# Reworking a minibinder against a Kurthia acyl-CoA thioester hydrolase

The binder covered a patch of the Kurthia acyl-CoA thioester hydrolase formed by a strand, a helix near the C-terminus and neighboring loops. This surface had a largely nonpolar center and charged side chains around its rim.

Target sequence: MLPAYIEDVQTWLADFYYFEDIKVRFCETDLFGHMNNTVPFIYFEQVRTAYMENSGLMAQELEPGVFGVPVMANLHCDYVQQAYYNDVLKVGVKIARIGRSSIDMHYVALKGQEIIFTGTSTVVQMNKNTGKSIAFNNEQLESLTGTVK

Starting binder, 92 residues: GEAARLERYFNWASDDAEALLKKKRENGGEVTEEDQEDLEQAIHLQAFLIKKLSKLDQAAYNRSVEKLAALEEKYGEAAEIFARRWEEVLNQ

In silico complex, binder last:
């Protein structure tokens, strides 16, 4: 059963172009050898952070006196199959939507051709001092729409 | 590839703008300040992406321009906003 954010799995998967290979560690499994249900969020953070660093969307001064910070508004995981110690997962991240001050990101973890889990997150650019959202400027839009280096 | 991805962003921005324009029309020409800012930025993103697509993929550019033209024909405010944002995009 596919989550609502995946209308067609083949089209949705074809959009992913940034992946990292992550080997499931022993400390990430439970007594039954299954990956703990919190572990996918750690993998999402790893690939999201690398993606954002390569895309120039880290905390930064946008204009004199205006400092933008990325804030997670939500993070979600759908568990499809079990993962086990020593599995090597290809964990991908993509921008699914660009809003005024936010991006929606989608995630997938693959073992071979099989989907193991998927996820979503929303990242909002916030003014560090006021707590209000800040629209992406043109330099940021260039980074968001560019390819990962 | 890159052009297909950028065209998808354009299509979502276009859909966002249309939803806000429809909401505004249904509310007698009024929306919140936040909704108006979202509308302005959605069309700004469209302008930004049309410029990028013009350098990357003529077919994707043409489809995006056609979609924008249809939006502008349906909602005159879209044309007004696009004209302003296009000037901003070109002056970079």
């Amino acid at each position: 059963m596919l989550p609502a954010y995946i209308e067609d799995v083949q089209t949705w998967l074809a959009d992913f172009y940034y992946f990292e290979d992550i080997k499931v560690r022993f400390c990430e499994t439970d007594l039954f050898g299954h990956m703990n249900n919190t572990v996918p969020f750690i993998y999402f953070e790893q690939v999201r952070t690398a993606y954002m660093e390569n895309s120039g969307l880290m905390a930064q001064e946008l204009e004199p006196g205006v400092f933008g910070v990325p804030v997670m508004a939500n993070l979600h995981c759908d568990y499809v199959q079990q993962a086990y110690y020593n599995d090597v997962l290809k964990v991908g991240v993509k921008i699914a939507r660009i809003g005024r001050s936010s991006i929606d990101m989608h995630y997938v973890a693959l073992k071979g051709q099989e989907i193991i889990f998927t996820g979503t997150s929303t990242v909002v650019q916030m003014n560090k001092n006021t707590g209000k959202s800040i629209a992406f400027n043109n330099e940021q839009l260039e980074s968001l729409t560019g390819t990962v280096k | 590839g890159e052009a297909a991805r950028l065209e998808r962003y354009f299509n979502w921005a276009s859909d966002d703008a249309e939803a806000l324009l429809k909401k505004k029309r249904e509310n007698g020409g009024e929306v919140t300040e936040e909704d108006q800012e979202d509308l302005e930025q959605a069309i700004h993103l469209q302008a930004f992406l049309i410029k990028k697509l013009s350098k990357l993929d003529q077919a994707a550019y043409n489809r995006s321009v056609e979609k924008l033209a249809a939006l502008e024909e349906k909602y005159g405010e879209a044309a007004e906003i696009f004209a302003r944002r296009w000037e901003e995009v070109l002056n970079q």

The target's strand ran through Ile95, Ala96, Arg97 and Ile98 into a loop bearing Arg100, while its helix presented Asn138, Leu141, Glu142 and Thr145. The binder faced them with its first two helices. Each round made replacements in the working design, meaning the best binder so far, and was judged against it. All structures and outcomes described here came from prediction, and none was measured.

## Round 1: arginine 8 to histidine

Arg8, on the binder's first helix, formed a salt bridge with target Asp15. Replacing it with histidine improved predicted binding, and the variant became the working design. His8 had no stable contact with the target, so the bridge appeared dispensable, though the contacts did not explain the gain.

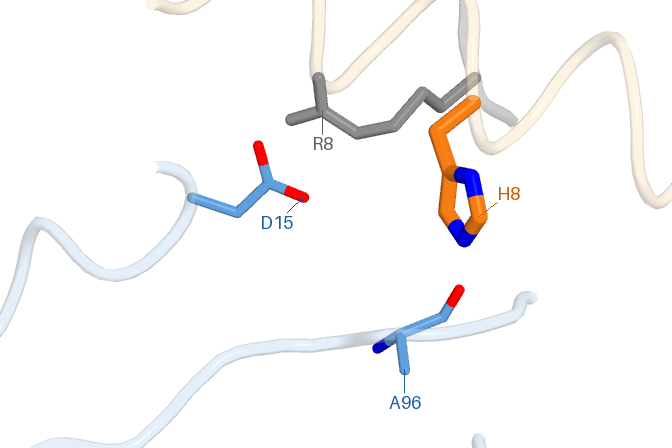
Arginine 8 to histidine, with the old side chain in gray, the new one in orange, and target Asp15 and Ala96 in blue. Here and below, any dashes link polar atoms that lie close in one sampled model; the text counts only contacts that most of the models share.

## Round 2: tyrosine 9 to arginine

The binder's neighboring Tyr9 lay against target Ile95, Ala96, Ile98 and Thr145 and hydrogen-bonded to the Ile95 backbone. Arginine came out far behind in the prediction and was dropped. The binder could no longer be placed reliably, probably because a charged group suited this nonpolar patch poorly.

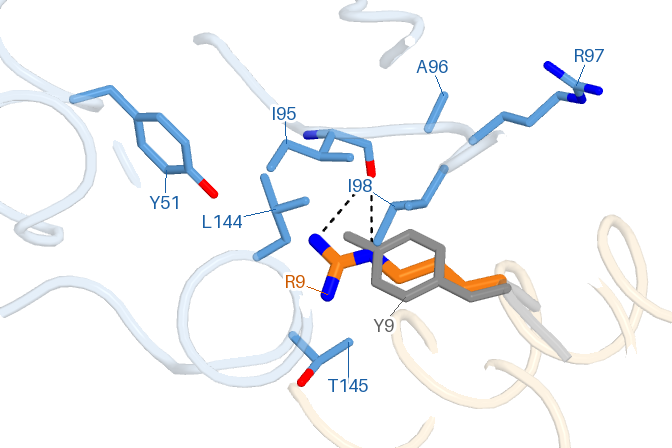
Tyrosine 9 to arginine, near target Ile95, Ala96, Ile98 and Thr145.

## Round 3: arginine 5 to valine, histidine 44 to threonine

On the binder's first helix, Arg5 touched target Tyr17 and hydrogen-bonded to the Gly146 backbone; on its second, His44 hydrogen-bonded to target Asn138. Together the replacements sharply reduced predicted binding, and neither was kept.

Val5 touched target Asp15 and Tyr17, Thr44 only grazed target Asn138 and Leu141, and binder Tyr9 lost target Thr145. New contacts elsewhere, with target Arg100 and Thr147, apparently could not offset the losses, which included both hydrogen bonds.

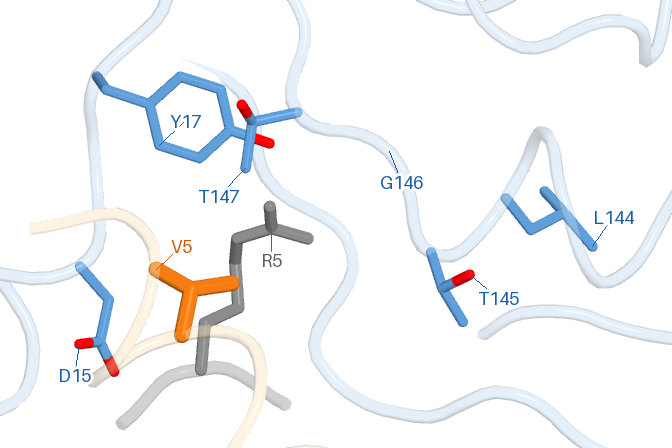
Arginine 5 to valine, near target Asp15, Tyr17 and Gly146.

## Round 4: tyrosine 9 to phenylalanine

This replacement removed the hydroxyl linking binder Tyr9 to the target's Ile95 backbone. Predicted binding was essentially unchanged, and tyrosine stayed. Phe9 still met target Ile95, Ala96, Ile98 and Thr145, suggesting that the ring mattered more than the hydrogen bond.

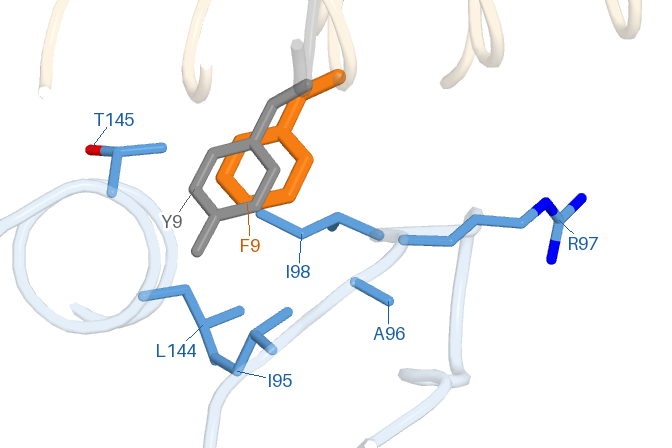
Tyrosine 9 to phenylalanine, beside target Ile95, Ile98 and Thr145.

## Round 5: glycine 1 to serine, arginine 85 to lysine

Neither Gly1, at the binder's tip, nor Arg85, on its fourth helix, had a lasting target contact. The variant finished about level in the prediction and was set aside. Ser1 just brushed target Ala14 and Lys85 found no partner, as befitted peripheral positions.

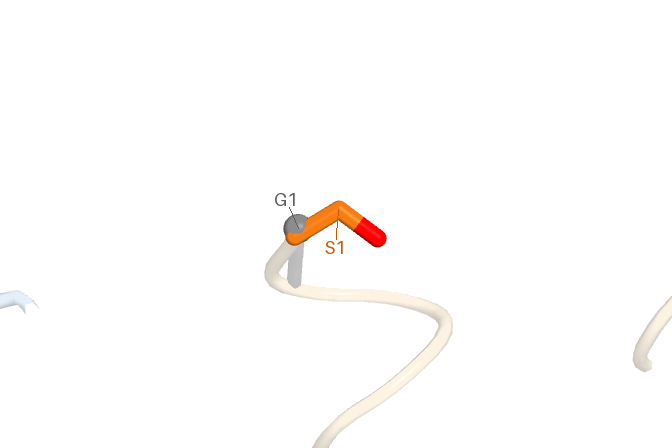
Glycine 1 to serine, with no target residue near enough to draw.

## Round 6: tyrosine 9 to valine, glutamate 37 to tyrosine, glutamine 41 to tryptophan, lysine 52 to arginine

Besides Tyr9 on the nonpolar patch, three residues of the binder's second helix changed. Glu37 had formed a salt bridge with target Arg100, and Gln41 had touched that arginine while hydrogen-bonding to the target's Phe136 backbone. Lys52 had paired with target Glu142 and rested on Thr145. The combination was predicted to destabilize the complex and was discarded.

Val9 held only target Ala96 and Ile98. Tyr37 met target Arg100, Trp41 spread across target Gly99, Arg100, Phe136 and Leu141, and Arg52 kept the salt bridge while hydrogen-bonding to target Thr145. Losing the ring at position 9 may have outweighed these contacts, but no replacement was isolated.

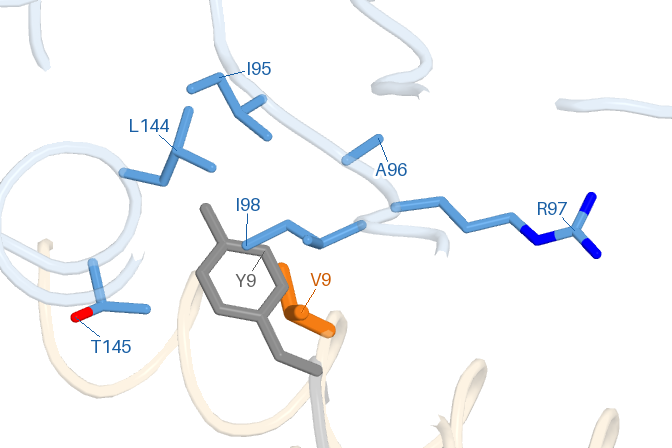
Tyrosine 9 to valine, with target Ile95, Ala96, Ile98 and Thr145.

## Round 7: aspartate 16 to tryptophan, glutamate 37 to tryptophan

Binder Asp16 and Glu37 formed salt bridges with target Arg97 and Arg100, respectively. With two tryptophans, predicted binding fell steeply, and the working design stood. No dependable bound arrangement emerged. Lost charge pairing or added bulk, at either site, could have been responsible.

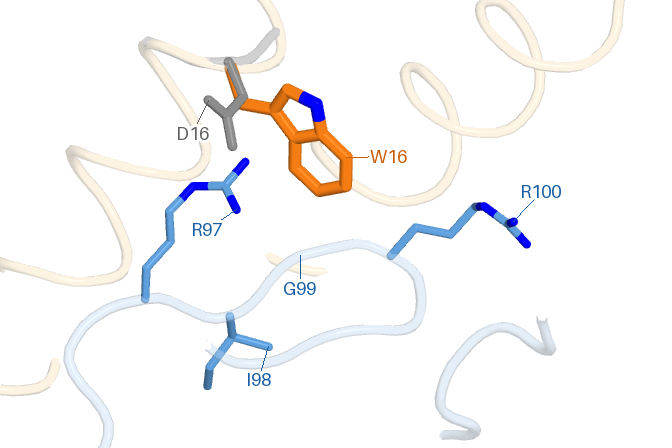
Aspartate 16 to tryptophan, overlaid on the earlier design's pose near target Arg97 and Arg100.

## Round 8: leucine 6 to valine, glutamate 37 to isoleucine, glutamine 41 to asparagine, lysine 52 to glycine

Binder Leu6 and Lys52 both touched target Thr145, with Lys52 also bridging to Glu142, while binder Glu37 and Gln41 engaged target Arg100. This set landed far behind in the prediction and was rejected. Its position on the target was uncertain, plausibly because both ends of the second helix's interface lost salt bridges at once. Glycine also tends to loosen helices.

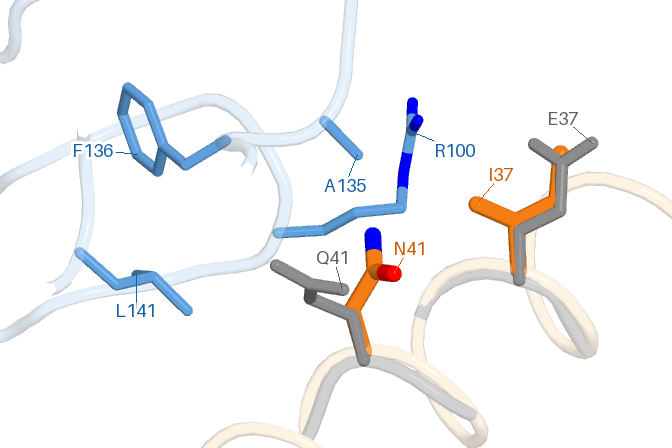
Glutamine 41 to asparagine and glutamate 37 to isoleucine, overlaid on the earlier design's pose near target Arg100, Phe136 and Leu141.

## Round 9: arginine 5 to valine

Binder Arg5, which reached target Tyr17 and the Gly146 backbone, was now replaced alone. Valine was predicted to destabilize the complex greatly, so arginine remained. The variant had no trustworthy placement. A short, branched side chain could not supply arginine's hydrogen bond, and this replacement may have sufficed to cause the loss in round 3.

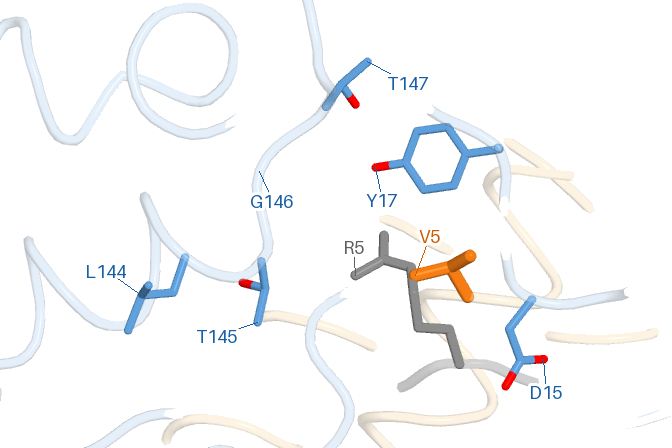
Arginine 5 to valine, beside target Tyr17, Gly146 and Thr147.

## Round 10: arginine 5 to histidine, lysine 52 to tyrosine

Rings replaced binder Arg5, the partner of target Tyr17 and Gly146, and binder Lys52, the partner of target Glu142 and Thr145. Predicted binding was greatly reduced, and the pair was dropped. The model did not settle on a binding mode, perhaps because neither ring reproduced a long, flexible, positively charged side chain.

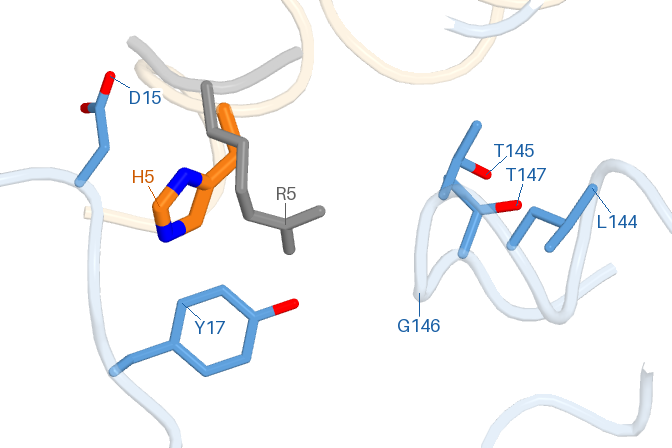
Arginine 5 to histidine, near target Tyr17, Thr145 and Gly146.

## Round 11: glycine 1 to serine, glutamine 41 to phenylalanine

Binder Gly1 had no regular partner, whereas Gln41 lay along target Arg100 and hydrogen-bonded to the Phe136 backbone. The variant came out far ahead in the prediction, and both replacements entered the working design.

Phe41 gave up the hydrogen bond but nestled against target Ile98, Gly99, Arg100 and Leu141, and binder Glu37 added close contact with that arginine. Ser1 stayed unengaged and had made no evident difference in round 5. The gain therefore probably came from the ring covering nonpolar surface between the target's strand and helix.

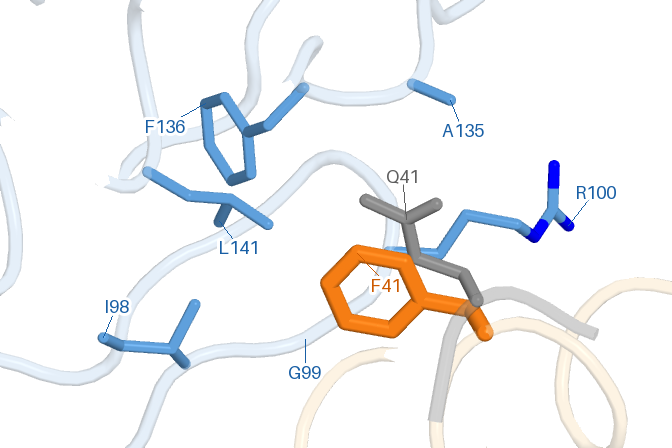
Glutamine 41 to phenylalanine, among target Ile98, Gly99, Arg100 and Leu141.

## Round 12: phenylalanine 48 to leucine, glutamate 88 to isoleucine

Phe48, on the binder's second helix, covered target Leu141, Glu142 and Thr145; Glu88, on its fourth, had no persistent contact. The prediction hardly moved, and neither replacement was adopted. Leu48 retained only target Leu141, which binder Leu45 released, while binder Leu49 picked up target Thr145, possibly compensating.

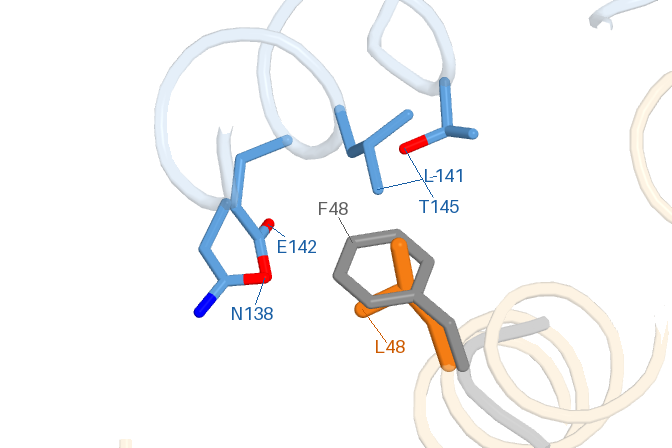
Phenylalanine 48 to leucine, facing target Leu141, Glu142 and Thr145.

## Round 13: leucine 6 to tryptophan, phenylalanine 41 to isoleucine, leucine 45 to phenylalanine, lysine 52 to asparagine

Binder Phe41 and Leu45 shared target Ile98 and Leu141. Binder Leu6 and Lys52 shared target Thr145, and the lysine also paired with Glu142. Predicted binding dropped heavily, leaving the working design as it was.

The binder shifted on the target. Trp6 and Phe45 still met the old partners, but Ile41 made only glancing contacts, Asn52 had no stable ones, and binder Arg5 and Tyr9 lost their hydrogen bonds to the target backbone. Redistributing bulk while removing a salt bridge probably disturbed the whole fit.

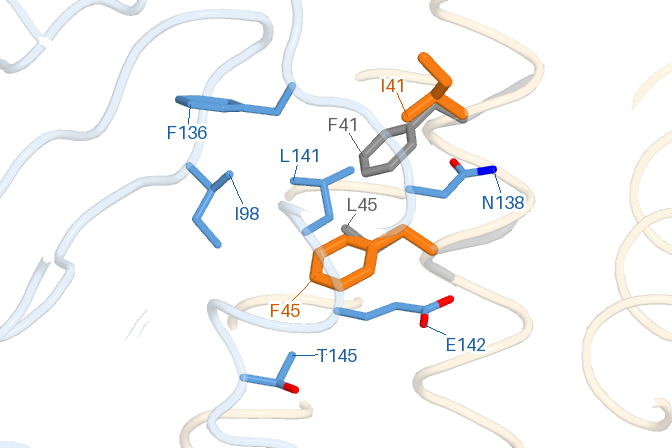
Phenylalanine 41 to isoleucine and leucine 45 to phenylalanine, with the old binder overlaid on the new pose near target Ile98, Phe136 and Leu141.

## Round 14: phenylalanine 48 to leucine

This time binder Phe48, lying over target Leu141, Glu142 and Thr145, changed alone. The prediction was roughly a tie, so phenylalanine stayed. Binder Leu48 and Leu49 both touched target Thr145, and binder Leu45 again lost target Leu141. The ring at position 48 seemed optional.

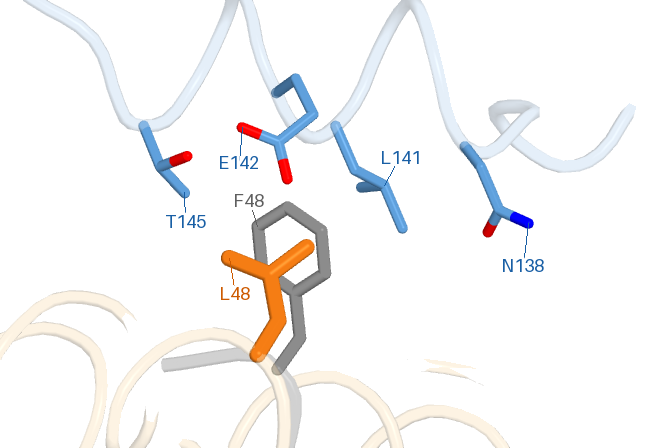
Phenylalanine 48 to leucine, beside target Asn138, Leu141 and Thr145.

## Round 15: tryptophan 12 to asparagine, glutamate 37 to tryptophan, phenylalanine 48 to leucine, glutamate 73 to alanine

In the binder, Trp12 leaned on target Arg97, Glu37 paired with target Arg100, and Phe48 covered the target helix. Glu73, on the third helix, had no steady partner. Predicted binding improved, and all four replacements were carried forward.

Asn12 hydrogen-bonded to the target's Ala96 backbone, and Trp37 lay against target Arg100, where an aromatic face could favor the positive charge. Leu48 only skimmed the helix, while binder Leu49 gained target Thr145 and binder Leu45 lost target Leu141. Since Leu48 alone had been neutral, Asn12 and Trp37 were plausible contributors, but their effects could not be separated from each other or from Ala73.

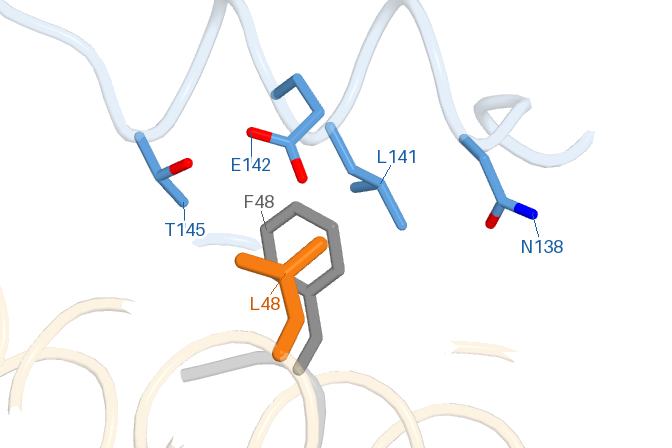
Phenylalanine 48 to leucine, with target Asn138, Leu141, Glu142 and Thr145.

## Round 16: lysine 52 to glutamate

Binder Lys52 formed a salt bridge with target Glu142 and both touched and hydrogen-bonded to Thr145. Reversing its charge was predicted to destabilize the complex severely, and lysine was retained. Glu52 scarcely reached target Thr145 and Gly146, and binder Arg5 lost its bond to the latter's backbone. Trading attraction to target Glu142 for repulsion was the likely cause.

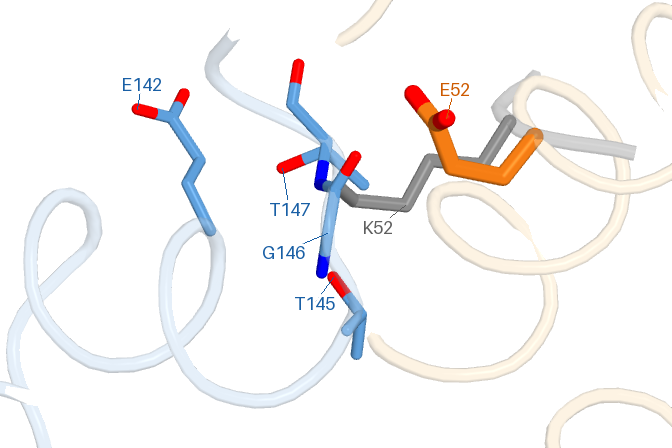
Lysine 52 to glutamate, near target Glu142, Thr145 and Gly146.

## Round 17: aspartate 16 to glutamate, arginine 25 to glutamate, glycine 28 to proline, leucine 48 to phenylalanine

Binder Asp16 paired with target Arg97, and binder Leu48 lightly touched the target helix. The binder's Arg25, in the first helix, and Gly28, in a loop, had no lasting target contacts. Predicted binding stayed about the same, and the set was not adopted. Glu16 preserved the salt bridge and Phe48 regained its former partners. Losses elsewhere, including hydrogen bonds to target Thr145 and Thr147, may have balanced that recovery.

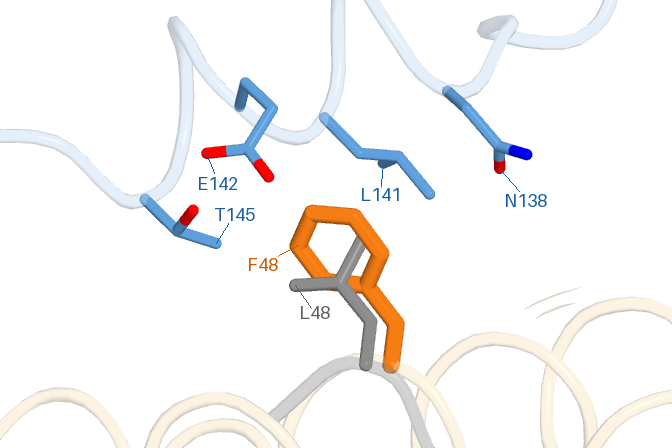
Leucine 48 to phenylalanine, facing target Leu141, Glu142 and Thr145.

## The resulting design

The working design from round 15 was the best overall, far ahead of the start in the prediction. It carried His8 from round 1, Ser1 and Phe41 from round 11, and Asn12, Trp37, Leu48 and Ala73 from round 15.

Final sequence: SEAARLEHYFNNASDDAEALLKKKRENGGEVTEEDQWDLEFAIHLQALLIKKLSKLDQAAYNRSVEKLAALEAKYGEAAEIFARRWEEVLNQ

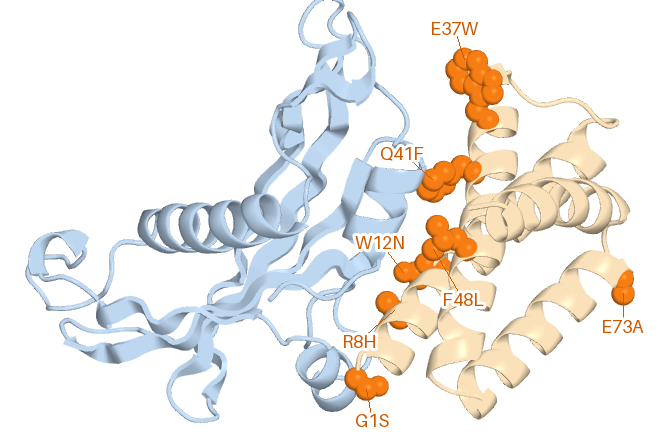
The final complex, with the target in pale blue, the binder in pale orange and side chains that differ from the start as orange spheres.

## What this target wanted from a binder

The predictions favored aromatic rings at binder positions 9 and 41, covering the nonpolar center around target Ile98 alongside binder Leu45. At the rim, they favored binder Arg5 reaching the target's Gly146 backbone and a positive residue at position 52 opposite target Glu142. The best design also kept acids at positions 16 and 38, facing target Arg97 and Arg100.

Binder position 9 accepted tyrosine or phenylalanine, and position 48 leucine or phenylalanine. Asn12 and Trp37 were favored only as part of a group. The clearest replacements to avoid were arginine at 9, valine at 5 and glutamate at 52, each of which greatly reduced predicted binding on its own.